Substitutions in a minibinder against ribosome-binding factor A

The target is ribosome-binding factor A from the Terrabacteria group.

Target sequence: MAYGKAHLEAQLKRALAEEIQALEDPRLFLLTVEAVRLSKDGSVLSVYVEAFREEEGALRALSRAERRLVAALARRVRMRRLPRLEFLPWRASPA

Starting binder: SELEEEAKRVIKKMKKYQNEYFELAKQLEEEPSEEIKERMEEILEYLIKDFDRWTELMEELENQ

All structures and binding effects here are computational predictions, with no experimental measurement behind them.

Variant 1. Combining p.Met14Leu in helix 1 with p.Ile48Val in helix 2 ranks far worse than the starting design, which remains the incumbent. Leu14 keeps target Phe29 but loses Pro26, while Val48 keeps target Arg53 but loses Phe52. The shorter side chains probably leave gaps, despite new polar contacts from binder Lys15 and Gln18.

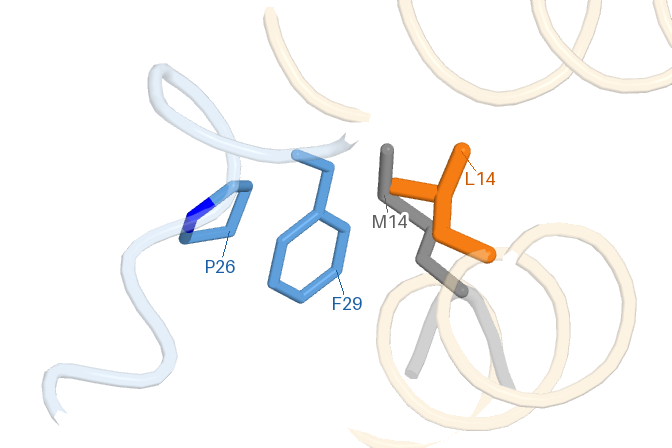
p.Met14Leu beside target Pro26 and Phe29, with the old side chain gray, the new one orange and target residues blue. Each close-up shows one of several predicted models, with close polar atoms joined by dashes; the text counts only contacts that most of the models share.

Variant 2. With p.Ile11His in helix 1 and p.Trp54His in helix 2, the design scores far below the incumbent. Ile11 and Trp54 both lie against target Pro26, and touch its neighbors Glu24 and Arg27 respectively. Polar histidines may cover this proline poorly, but the variant cannot be reliably placed on the target.

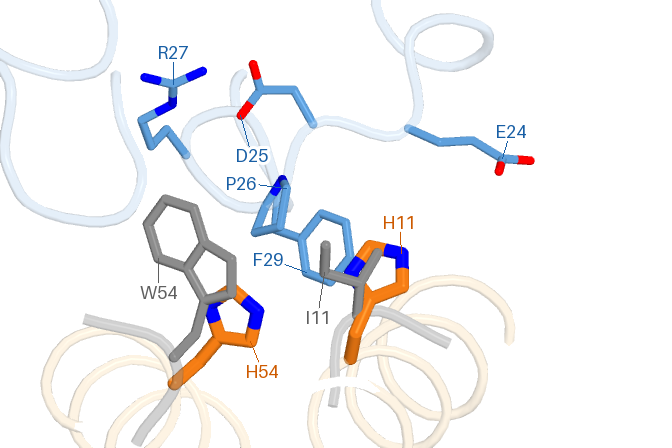
p.Ile11His and p.Trp54His near target Glu24, Pro26 and Arg27.

Variant 3. The helix 1 pair p.Met14Phe and p.Lys15Phe ranks far worse. Both original side chains touch target Phe29, and Lys15 hydrogen-bonds to the backbone of target Gln21. Rigid rings could crowd this patch, though the predicted arrangement is too uncertain to tell.

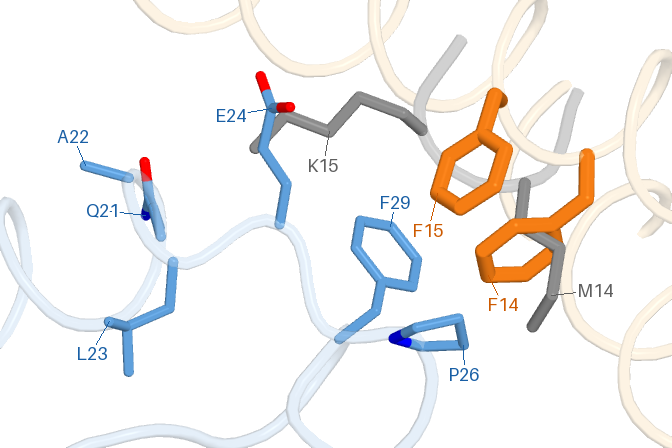
p.Met14Phe and p.Lys15Phe near target Gln21, Pro26 and Phe29.

Variant 4. Introducing p.Glu35Ala and p.Phe51Tyr in helix 2 leaves the ranking about level, and neither is kept. Binder position 35 has no lasting target contact either way. Tyr51 meets target Pro26 and Arg53 as phenylalanine does, so the added hydroxyl appears tolerated.

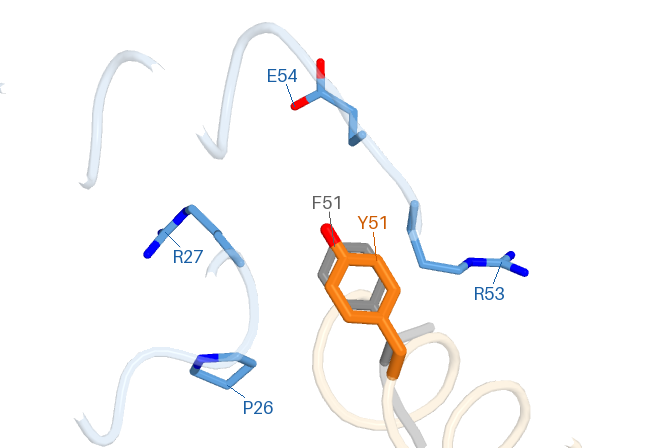
p.Phe51Tyr with target Pro26 and Arg53.

Variant 5. Together, p.Phe22Leu in helix 1 and p.Leu47Tyr in helix 2 score far below the incumbent. Phe22 rests against target Gln21 and Leu30, whereas Leu22 only grazes Gln21. Tyr47 adds hydrogen bonds to the target backbone at Pro26 and Phe29, but binder Gln18 loses its bond to the backbone of target Leu30. The bulky tyrosine may disturb the fit, the lost Phe22 ring may matter, or both.

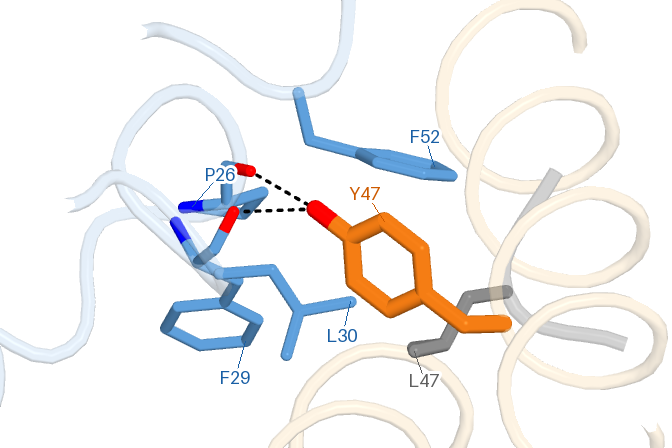
p.Leu47Tyr among target Pro26, Phe29, Leu30 and Phe52.

Variant 6. Pairing p.Ile48Asn with p.Phe51Tyr in helix 2 ranks better, and this design becomes the incumbent. Asn48 keeps the contact with target Phe52 and replaces nonpolar contact with target Arg53 by hydrogen bonds, including one involving backbone. Tyr51 retains the old ring's partners. Since tyrosine made little difference in variant 4, the asparagine amide, a good partner for arginine, is the likelier source of the gain.

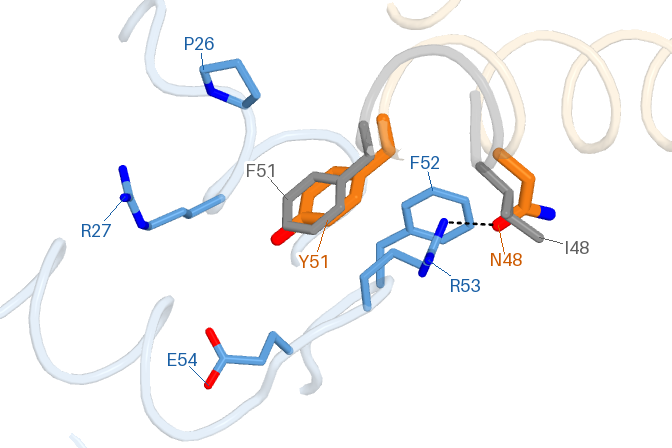
p.Ile48Asn and p.Phe51Tyr near target Pro26, Phe52 and Arg53.

Variant 7. The substitutions p.Ile11Asn in helix 1 and p.Leu44Ile in helix 2 score about even with the incumbent and are not adopted. Asn11 stays against target Pro26, loses Phe29 and hydrogen-bonds to the Glu24 backbone, perhaps an even trade. Ile44 touches target Phe52 just as leucine does.

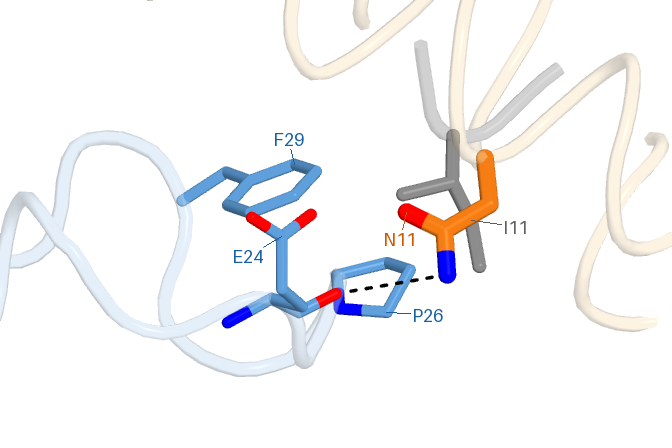
p.Ile11Asn with target Glu24, Pro26 and Phe29.

Variant 8. A design carrying p.Phe22Met in helix 1 and p.Tyr51Arg in helix 2 ranks worse. Met22 loses target Gln21 and only brushes Leu30. Arg51 forms a salt bridge with target Glu54 but brings positive charge close to target Arg53. Repulsion and the loss of aromatic surface are both plausible costs.

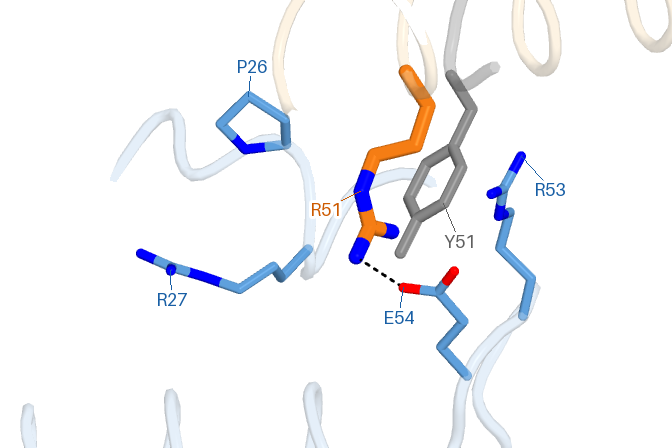
p.Tyr51Arg among target Pro26, Arg27, Arg53 and Glu54.

Variant 9. With p.Tyr17Leu in helix 1 and p.Leu47Gly in helix 2, the design scores above the incumbent and replaces it. Leu17 reaches target Phe29, where tyrosine had no stable target contact. Gly47 gives up leucine's close contact with target Leu30 and Phe52. Elsewhere, binder Gln18 gains a hydrogen bond to the target Gln21 backbone, and binder Phe22 reaches target Thr32. Removing bulk may let the helices settle more closely, but neither substitution is tested alone.

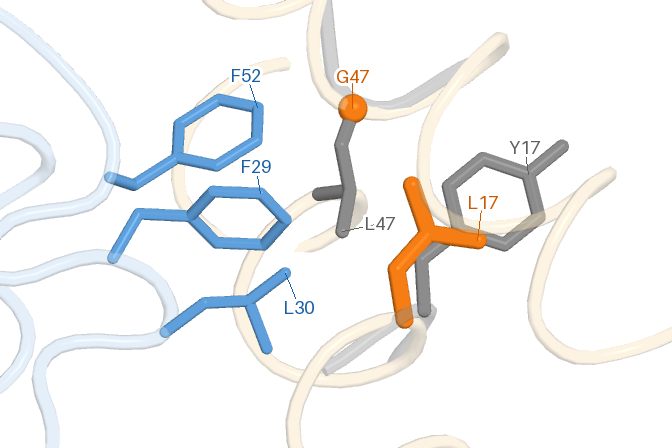
p.Tyr17Leu and p.Leu47Gly near target Phe29, Leu30 and Phe52.

Variant 10. Combining p.Gln18His in helix 1 with the reversion p.Asn48Ile in helix 2 ranks far worse. Gln18 hydrogen-bonds to the target backbone at Gln21 and Leu30, and histidine keeps only the Leu30 bond. Ile48 still touches target Phe52 but loses the bonds to Arg53. Losing polar anchors on both helices probably explains the drop.

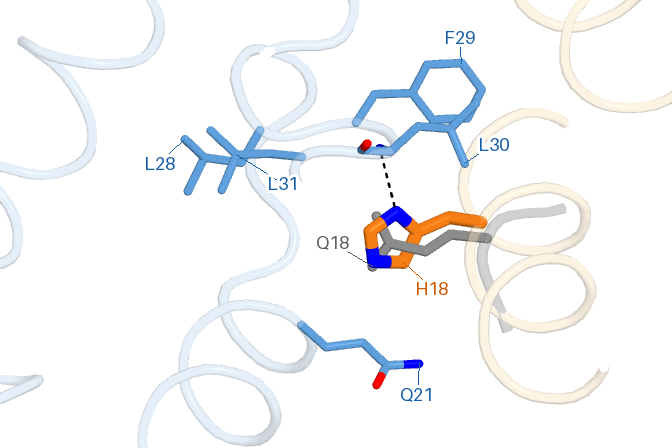
p.Gln18His with target Gln21, Phe29 and Leu30.

Variant 11. In helix 1, p.Ile11Phe with p.Phe22Ser scores far below the incumbent. Phe11 adds target Glu24 to the existing Pro26 contact. Little Ser22 loses target Leu30 and Thr32 and scarcely reaches Gln21, while binder Gln18 loses its bond to that residue's backbone. Removal of the Phe22 ring is again suspect, although bulk at position 11 may contribute.

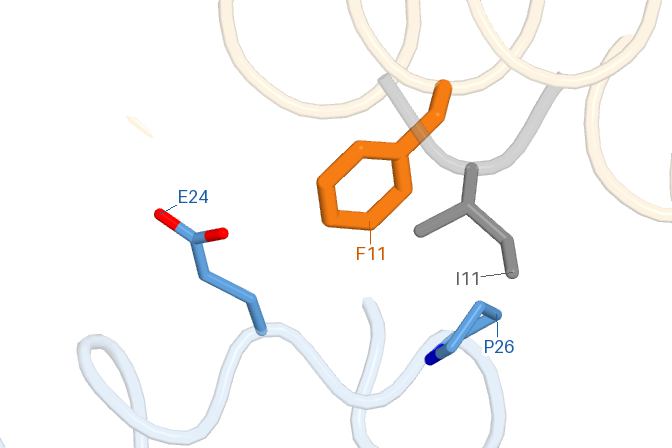
p.Ile11Phe beside target Glu24 and Pro26.

Variant 12. The ranking hardly moves with p.Ile11Ala in helix 1 and p.Met58Glu in helix 2, so the incumbent stays. Ala11 still touches target Pro26, suggesting that a methyl group suffices there. Glu58 makes only a glancing contact with target Arg27, where methionine had no consistent partner.

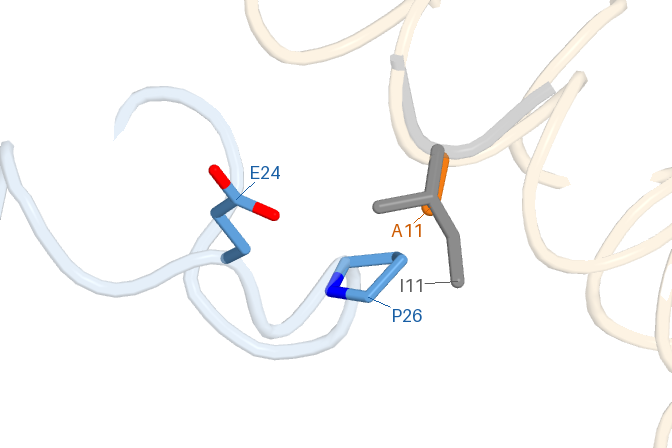
p.Ile11Ala beside target Glu24 and Pro26.

Variant 13. Introducing p.Lys26Arg in helix 1 and p.Pro32Gly in the connecting loop scores on a par with the incumbent, and neither is retained. These binder positions make no sustained target contact before or after, consistent with their small effect.

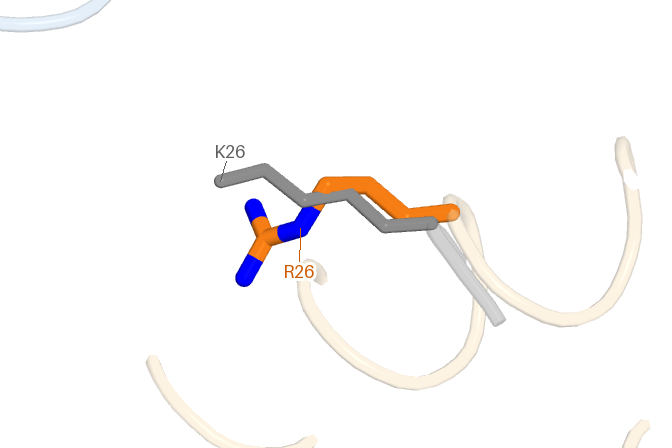
p.Lys26Arg, with no target residue near enough to draw.

Variant 14. The helix 1 pair p.Gln18His and p.Lys26Arg ranks worse. His18 keeps its contacts with target Phe29 and Leu30 but lacks glutamine's bond to the target Gln21 backbone. Arg26 stays clear of the target and seemed harmless in variant 13, which points to histidine. Its rigid ring apparently cannot bridge the backbone sites as the flexible amide does.

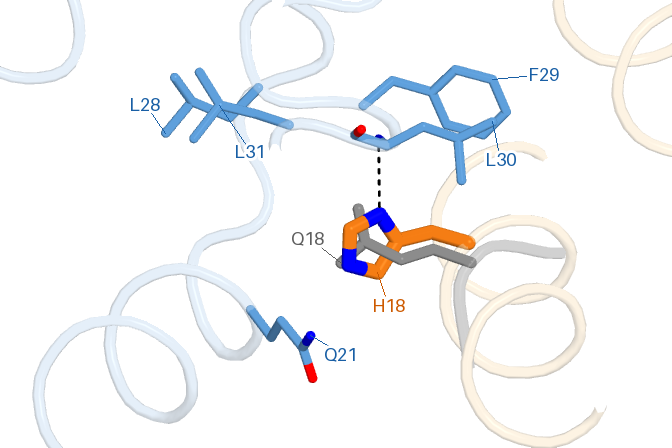
p.Gln18His near target Gln21, Phe29 and Leu30.

Variant 15. Joining p.Gln18His to p.Thr55Glu in helix 2 scores below the incumbent. His18 touches target Gln21 but again misses its backbone, and binder Phe22 loses contact with that residue. Unlike threonine, Glu55 engages the target, forming a salt bridge with Arg53. It also sits near the like charge of target Glu54, which may offset any benefit.

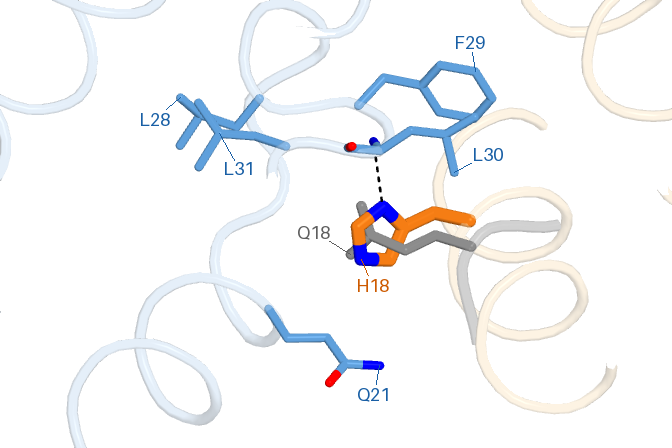
p.Gln18His among target Gln21, Phe29 and Leu30.

Variant 16. With p.Lys15His and p.Tyr21Ala in helix 1, the ranking is essentially unchanged and the incumbent stands. His15 touches target Ala22 and Glu24 without lysine's salt bridge to Glu24. Binder Ala21 keeps only a trace of tyrosine's contact with target Leu30. Neither original interaction appears essential.

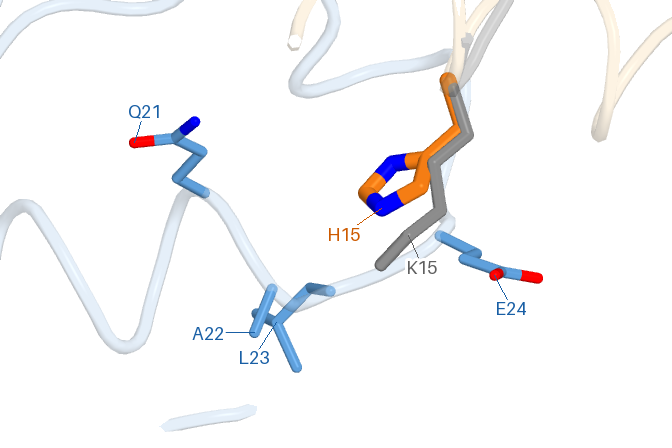
p.Lys15His beside target Ala22 and Glu24.

Variant 17. The pair p.Lys15Ala in helix 1 and p.Asp52Glu in helix 2 scores about the same as the incumbent and is not carried forward. The salt bridges from binder position 15 to target Glu24 and from position 52 to target Arg53 both disappear, as does the backbone hydrogen bond between binder Asn48 and that arginine. Binder Tyr51 regains target Pro26, but the contacts do not fully explain why the losses cost so little.

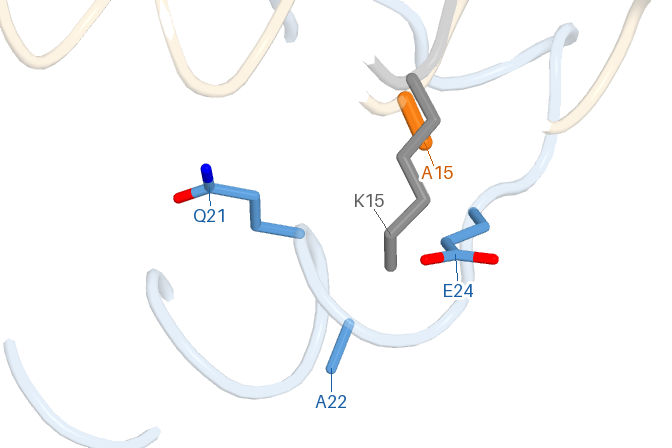
p.Lys15Ala near target Gln21, Ala22 and Glu24.

Variant 18. Combining p.Ile11Met in helix 1 with p.Asp52Phe in helix 2 ranks worse. Met11 preserves the contact with target Pro26. Phe52 of the binder finds no steady partner, and aspartate's salt bridge and the Asn48 backbone bond to target Arg53 are lost. Variant 17 tolerates those same losses, so they are unlikely to be the whole explanation.

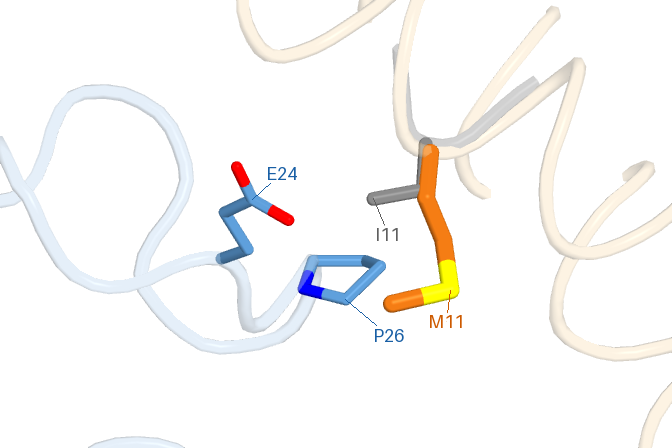
p.Ile11Met beside target Glu24 and Pro26.

The best design overall is variant 9, carrying p.Tyr17Leu, p.Leu47Gly, p.Ile48Asn and p.Phe51Tyr. It ranks far better than the start, and its interface is predicted with confidence.

Final binder: SELEEEAKRVIKKMKKLQNEYFELAKQLEEEPSEEIKERMEEILEYGNKDYDRWTELMEELENQ

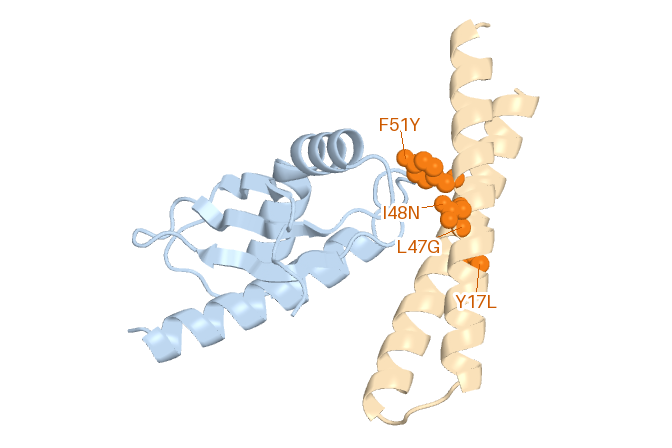
The final complex, with the target pale blue, the binder pale orange and side chains that differ from the start as orange spheres.

The predictions favor nonpolar cover over the target loop holding Pro26, Phe29 and Leu30, fastened by neutral hydrogen-bonding side chains. The clearest preferences are binder Gln18, which bridges the target backbone at Gln21 and Leu30, and binder Asn48, which bonds to target Arg53. Binder Met14, Phe22 and Trp54 supply broad contact, and every variant replacing them ranks worse, though always with another substitution present. Leu17 against target Phe29 is favored together with a minimal residue at binder position 47, and either phenylalanine or tyrosine suits position 51.

Binder position 11 accepts alanine or asparagine, position 21 accepts alanine, and the salt bridges from Lys15 and Asp52 appear dispensable. The predictions argue against histidine at binder position 18 and, less firmly, against loss of the ring at 22, tyrosine at 47, and arginine at 51 beside target Arg53.